# Editing a minibinder against FtsQ/DivIB

The target was the cell division protein FtsQ/DivIB from Ligilactobacillus salivarius, or possibly just one domain of it.

Target sequence: MILSDIFKERNYYKLTSNGRELNVGQKATNGNYPFILDFKKKTLLHEAAQQVGEMPKKVRFGISEIHSNPTKVNPKRVKLVMNDGNEVIGSIDTLAAKMSYYPSMAKALGKKGVIDLEVGAYAYPYNNK

The site combined strand residues, including F35, L37, S64, E65, V81 and E87, with loops around Y12, K27 to N32, N83, K112 and Y126. The 63-residue minibinder met this surface mainly with its second and third helices and the loop between them.

Starting design: SKKEELRKIREEIEEQAKKAKTLEEALKLRRKIMKKYRDRDKYQDEIFAIIFSVFQDWFEKNQ

Here is the predicted structure of the unmutated complex.
């Protein structure tokens, strides 16, 4: 299953759920798949791709970018840029399960902001005034 | 008016987007523009829709 777009060396690649990179040439994608960025370890990249593949299509389609964003205590931390303007903070190992709650949390938030799914599940607007 | 303000914002973002030469530059620029508007009170939904629309056009043109 094709899960994401990776751009390297002026070519676009599709990343499958089992971690294969399928070269699709120099044509940009239509934006149906997230760009996967800043991963330094292939094992984490493949784990993230697998998690994306486990998400409902409507949720997966709403992701524009996935960034590896490790901390000392959580090397699996990620940040997502969502097509609706929200940011998600998450952890690779629970990402698919918790992203199933994203639509309701984004709707309840109302304004654009951060939806933090790393440990718990809470949200706050970018503008707290 | 709302229409005129949003049109000016779109034109500004389009001018900025033209300067990106690589995918990496385009994504960096989009994130920078998003940060500029994340504290905006008025028309935030519409402005983010504009940002993503402009850069979707950029991705499609730079095949």
């Amino acid at each position: 299953m094709i899960l994401s777009d990776i751009f390297k060396e002026r070519n676009y690649y599709k990343l499958t759920s089992n971690g294969r990179e399928l070269n699709v040439g120099q044509k940009a994608t239509n934006g149906n798949y997230p760009f996967i960025l800043d991963f330094k370890k292939k094992t984490l990249l493949h784990e993230a791709a697998q998690q994306v593949g486990e998400m409902p299509k409507k949720v997966r389609f709403g992701i524009s970018e996935i960034h590896s964003n490790p901390t000392k205590v959580n090397p699996k931390r990620v940040k997502l840029v969502m097509n609706d303007g929200n940011e998600v903070i998450g952890s690779i190992d629970t990402l698919a399960a918790k992203m199933s709650y994203y639509p309701s949390m984004a709707k309840a938030l109302g304004k654009k902001g951060v939806i933090d799914l790393e440990v718990g599940a809470y949200a706050y607007p970018y503008n707290n005034k | 008016s709302k229409k005129e303000e949003l049109r000016k914002i779109r034109e500004e973002i389009e001018e900025q987007a033209k300067k990106a030469k690589t995918l990496e530059e385009a994504l960096k620029l989009r994130r920078k523009i998003m940060k500029k508007y994340r504290d905006r009170d008025k028309y935030q939904d519409e402005i983010f829709a504009i940002i993503f629309s402009v850069f979707q056009d950029w991705f499609e043109k730079n095949q």

All structures and binding outcomes here were computed, and none was measured.

## R31N and R38S

With R31N and R38S together in helix 2, predicted binding worsened greatly relative to the starting design. Binder R31 had lain against target E65 and H67, forming a salt bridge with E65, while R38 had paired with target E87 and rested on Y126. The variant could not be placed reliably on the target. Short, neutral side chains give up both the reach and the charge of arginine, a plausible cause, but this design could not apportion the damage between the edits. Both were discarded.

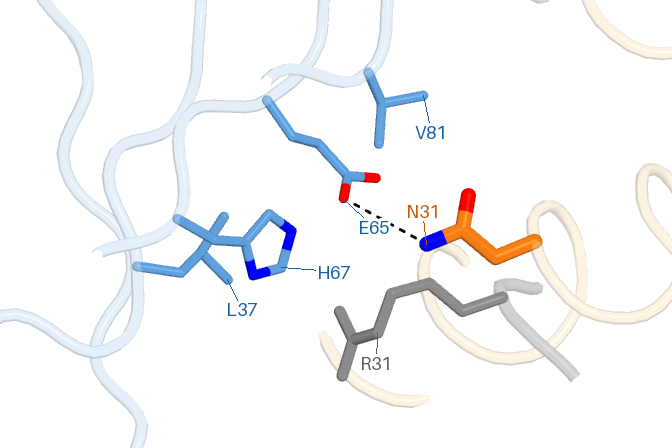
R31N beside target L37, E65, H67 and V81, with the old side chain gray, the new one orange and target residues blue. Each close-up shows one of several predicted models, with close polar atoms joined by dashes; the text counts only contacts that most of the models share.

## Q44T

Q44T, in helix 3, was predicted to leave the binder holding the target more tightly. The glutamine had touched target K112 and hydrogen-bonded to its backbone. Threonine kept the contact without the hydrogen bond, so that bond was evidently dispensable. A compact side chain may settle against the lysine with less loss of flexibility, although the contacts alone did not explain the gain. This became the best design so far.

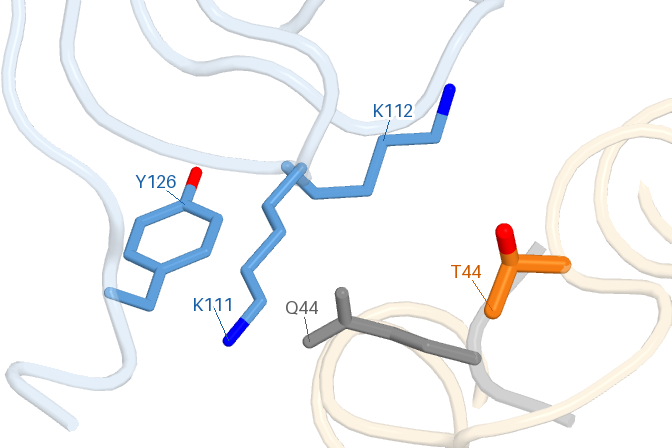
Q44T with target K111, K112 and Y126.

## R38L

Against the best design so far, R38L in helix 2 was predicted to make a much poorer binder. In the Q44T background, the arginine's steady partner was target Y126. With leucine, the modelled complex had no dependable arrangement. A greasy side chain alone apparently could not replace arginine, whose long arm and flat, charged tip suit an aromatic ring. R38 stayed.

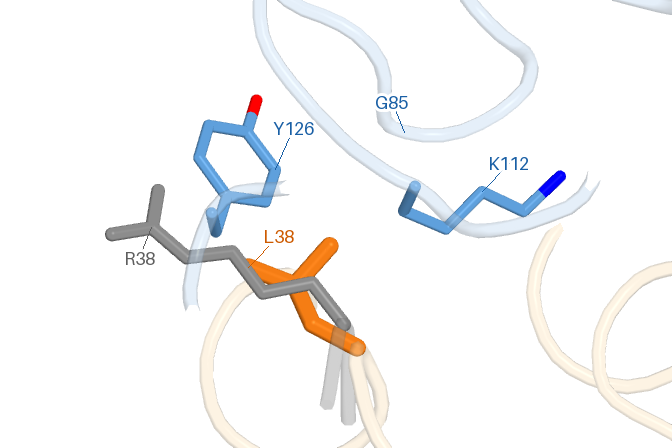
R38L with target G85, K112 and Y126.

## R38E

R38E also worsened predicted binding by a wide margin. The arginine that had leaned on target Y126 gave way to a shorter, acidic side chain, and the binder's placement was again uncertain. Glutamate could be unwelcome near target E87, but neutral leucine had fared badly too, so the simpler inference was that both lacked something arginine supplied. The edit was dropped.

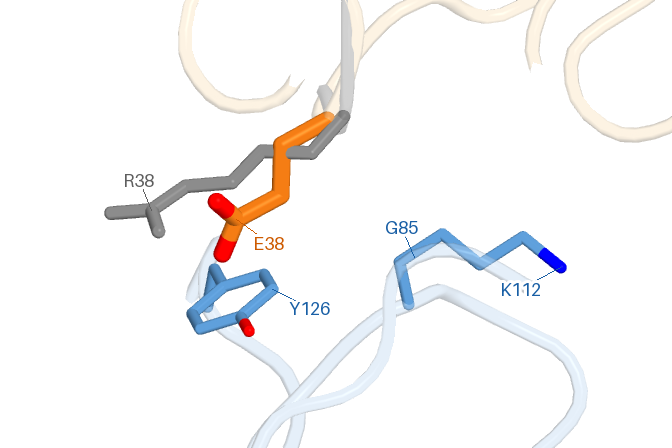
R38E laid onto the earlier design's pose, with target G85, K112 and Y126.

## R31E

The prediction for R31E, in helix 2, was a much looser hold on the target. R31 had run alongside target E65 and formed a salt bridge with it, whereas the glutamate found no lasting partner. Losing that pairing probably mattered, and putting an acid opposite an acid may have added repulsion. R31 was retained.

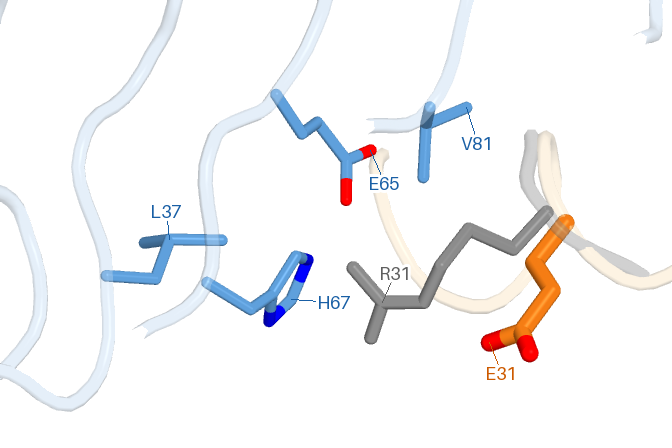
R31E with target L37, E65, H67 and V81.

## R30T and F52Y

Compared with the best design so far, R30T in helix 2 with F52Y in helix 3 gave a far poorer predicted binder. R30 had hydrogen-bonded to target S64 and paired with E65; threonine engaged neither. F52 had touched target S64 and N83, and tyrosine kept only N83. Elsewhere, binder L27 picked up target E65 and binder M34 picked up N83, while binder Q63 lost its hydrogen bond to the A28 backbone. Threonine may have been too short, or tyrosine's hydroxyl awkward to accommodate, and the two effects could not be separated. Neither edit was kept.

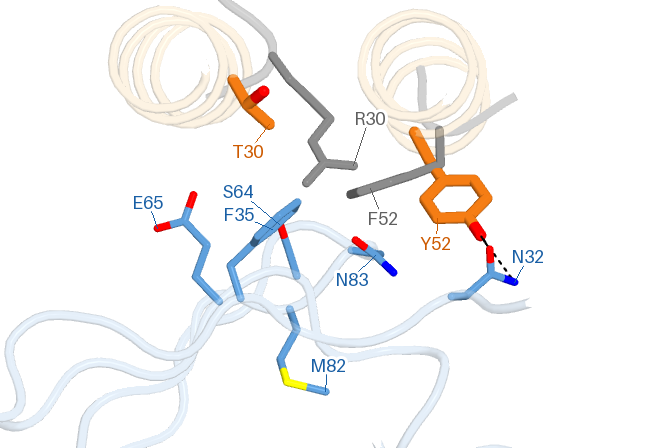
F52Y and R30T with target N32, F35, S64, E65, M82 and N83.

## R30G and Q63K

Predicted binding fell sharply with R30G in helix 2 and Q63K at the binder's C-terminus. R30 had engaged target S64 and E65, and Q63 had nestled against target A28 and T29, hydrogen-bonding to their backbone. The variant yielded no trustworthy complex. Glycine removes the side chain and tends to destabilize a helix, while lysine lacks glutamine's ability to both donate and accept hydrogen bonds. Either could have contributed, and both were set aside.

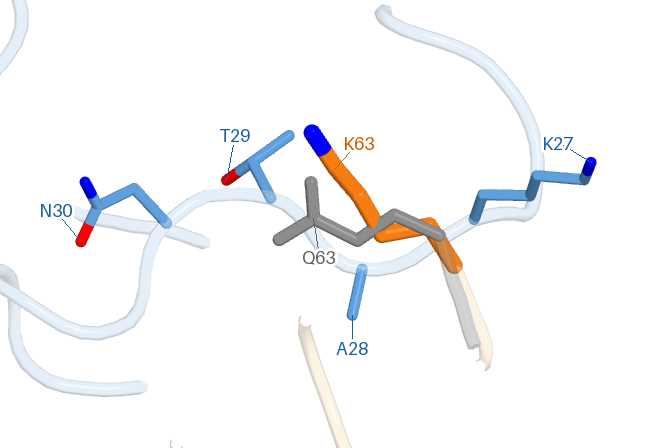
Q63K laid onto the earlier design's pose, with target K27, A28, T29 and N30.

## R31K

R31K was expected to leave the binder gripping the target far less tightly. Although still positive, the lysine in helix 2 kept neither the salt bridge to target E65 nor any other persistent contact. A new contact between binder M34 and target G85 did not compensate. Taken with the earlier substitutions here, this suggested that charge was not enough, and that E65 needed the reach and hydrogen-bonding geometry of arginine's guanidinium group. R31 again stayed.

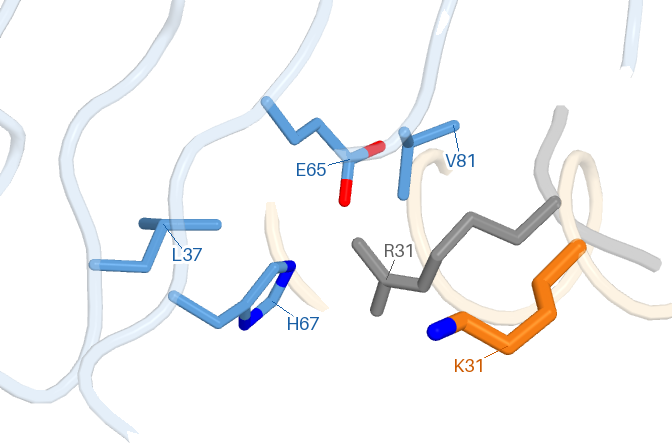
R31K with target L37, E65, H67 and V81.

## D45H

Set against the best design so far, D45H in helix 3 was predicted to make a poorer binder. The aspartate had formed a salt bridge with target K112. Histidine made no stable contact, and binder F48, about a helical turn away, lost its own contact with K112. The bulkier ring was probably a poor partner for the lysine and may have disturbed its position beside F48. The edit was not adopted.

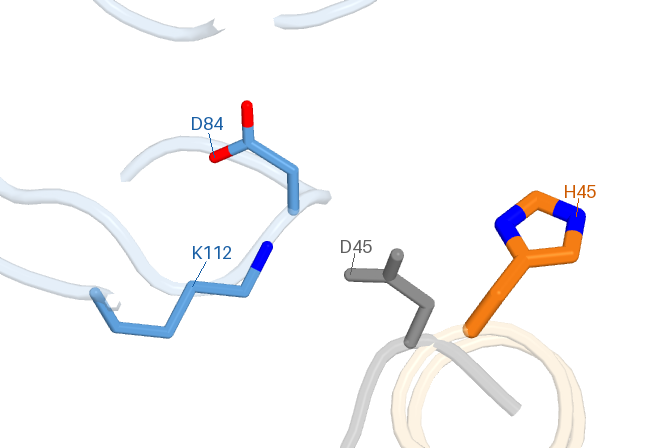
D45H with target D84 and K112.

## F59N

F59N, late in helix 3, weakened predicted binding. The phenylalanine had rested against target F35, whereas asparagine only grazed the loop at A28, T29 and N30. Binder F52 also lost contact with target S64. A small polar amide offers little nonpolar surface to an aromatic ring, which probably accounted for the decline. F59 remained.

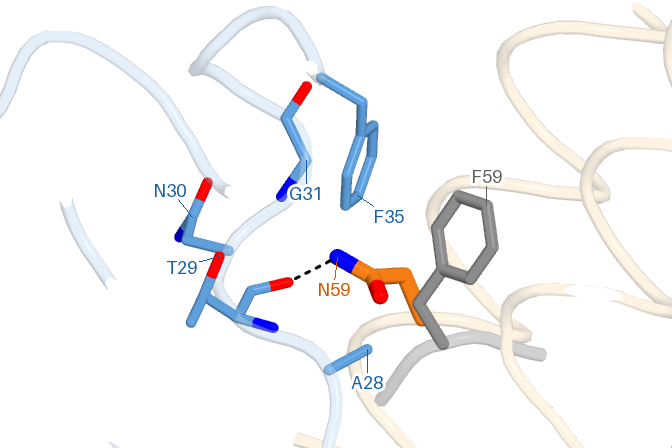
F59N with target A28, T29, N30, G31 and F35.

## L23V and D39H

Together, L23V in helix 2 and D39H in the following loop were predicted to tighten the binder's hold. Valine preserved leucine's contacts with target Y12 and F35. The aspartate had only brushed target Y126 and N127, but histidine lay against Y126 and N128 and hydrogen-bonded to the N127 backbone. Binder L27 also gained contact with target E65.

A ring that offers both surface and hydrogen bonding plausibly suits this aromatic and polar loop. Still, neither edit was tested alone, so the credit belonged to the pair. Both joined Q44T in the best design so far.

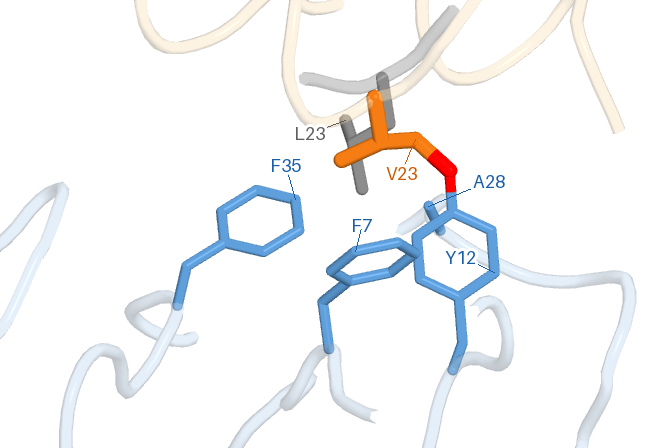
L23V with target F7, Y12, A28 and F35.

## L27M and R30Q

Relative to that design, L27M with R30Q, both in helix 2, made a much poorer predicted binder. L27 had sat against target F35, L37 and E65, while R30 had bonded to S64 and E65. No convincing placement emerged for the variant. Methionine is more flexible than leucine, and glutamine is shorter than arginine and uncharged, so either might have loosened this patch. Both were discarded.

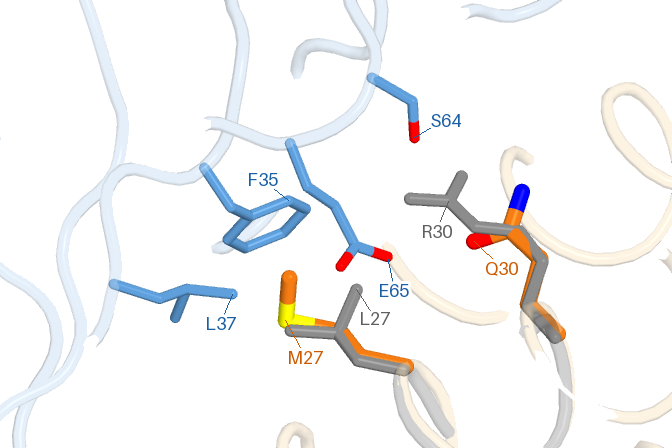
L27M and R30Q laid onto the earlier design's pose, with target F35, L37, S64 and E65.

## R30K

R30K, on its own, improved predicted binding. Lysine kept arginine's hydrogen bond to target S64, gave up the salt bridge with E65 and added a hydrogen bond to N83. Binder M34 gained contact with N83 as well, while binder L27 lost target L37.

The salt bridge from position 30 was therefore not essential, perhaps because R31 still paired with E65. A long, positive hydrogen-bond donor seemed to suit S64 and N83. That reading also fitted the threonine, glycine and glutamine variants, though each had carried a second edit. R30K was carried into the best design so far.

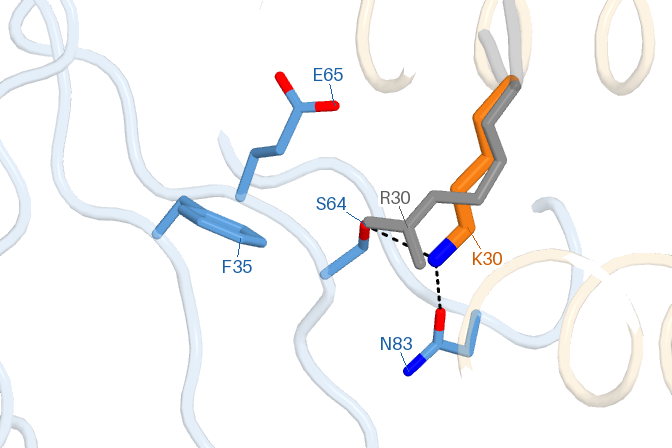
R30K with target F35, S64, E65 and N83.

## E24A and D45N

E24A in helix 2 with D45N in helix 3 was expected to leave binding about as tight as before. E24 had only skimmed target F7 and Y12, and the alanine hydrogen-bonded to Y12 through its own backbone. At position 45, a hydrogen bond to target K112 replaced the salt bridge. Unlike histidine, asparagine is close to aspartate in shape, so a small oxygen-bearing partner may suffice for K112, though E24A could have masked a cost. The pair was not carried forward.

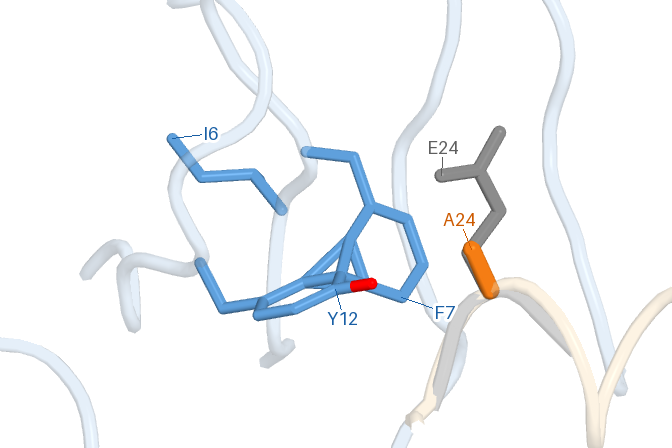
E24A with target I6, F7 and Y12.

## E24K

Against the best design so far, E24K left predicted binding essentially unchanged. The glutamate had made only glancing contact with target F7 and Y12, and lysine just brushed Y12. Such tolerance of a charge reversal suggested that this side chain lay at the margin of the interface. E24 was kept.

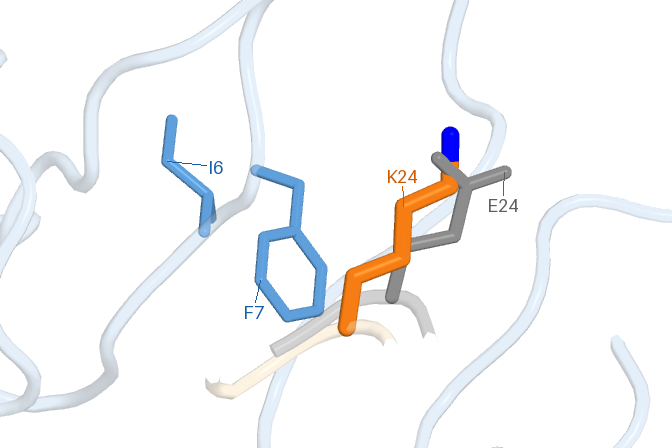
E24K with target I6 and F7.

## E24L and M34L

Predicted binding held roughly steady with E24L and M34L, both in helix 2. Leucine at 24 lost even the faint contacts with target F7 and Y12. M34 had fitted against target V81 and N83, whereas leucine only lightly met V81, M82 and N83. Binder R31 gained contact with V81, which may have offset the looser fit of the shorter side chain. Neither edit was retained.

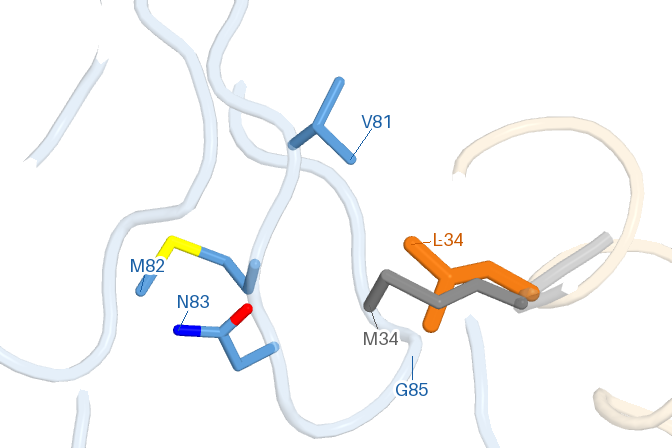
M34L with target V81, M82, N83 and G85.

## R40S

With R40S, in the loop between helices 2 and 3, the binder was predicted to hold the target about as tightly. Neither arginine nor serine made sustained contact with the target, so there was presumably little to gain or lose. The edit was left out.

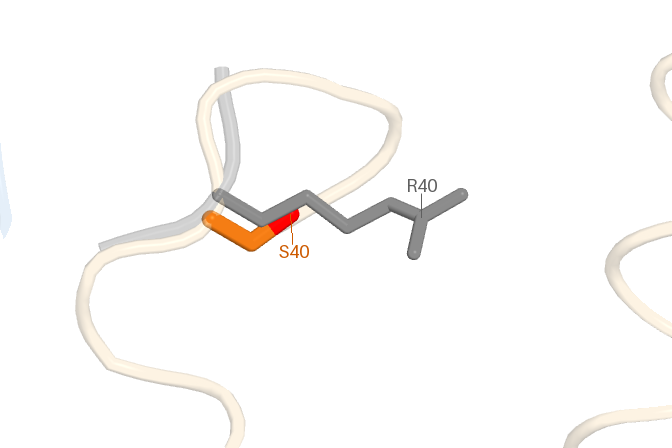
R40S, with no target residue close enough to be drawn.

## The final design and what the target wants

The best design overall carried L23V, R30K, D39H and Q44T. It was predicted to bind far better than the starting design, and its interface was modelled with confidence.

Final design: SKKEELRKIREEIEEQAKKAKTVEEALKLKRKIMKKYRHRDKYTDEIFAIIFSVFQDWFEKNQ

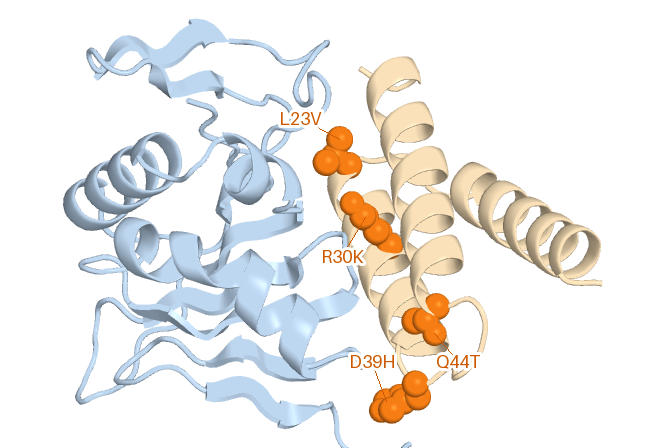
The final complex, with the target pale blue, the binder pale orange and the side chains that differ from the start shown as orange spheres.

The predictions most strongly favored keeping arginine at binder positions 31 and 38. In the final model, R31 paired with target E65, and R38 paired with E87 while resting on Y126. Position 30 favored a long, positive donor, with lysine reaching target S64 and N83 and outperforming arginine.

Around target Y12 and F35, the favored surface was nonpolar, with valine or leucine at binder position 23, leucine at 27 and phenylalanine at 59. Near target V81 and N83, position 34 held methionine and appeared to tolerate leucine. Target K112 was best served by threonine at 44 and a small hydrogen-bond acceptor at 45, either aspartate or possibly asparagine. Histidine at 39 fitted the target's Y126 to N128 loop, although its benefit was seen only alongside L23V. Binder F48, F52, Q56 and Q63 also contributed contacts, but none was edited alone.

The predictions argued against replacing R31, even with lysine, or R38, and against histidine at 45 or asparagine at 59. Short or neutral residues at 30 were suspect, on evidence from paired edits only. Positions 24 and 40 appeared to offer the most freedom.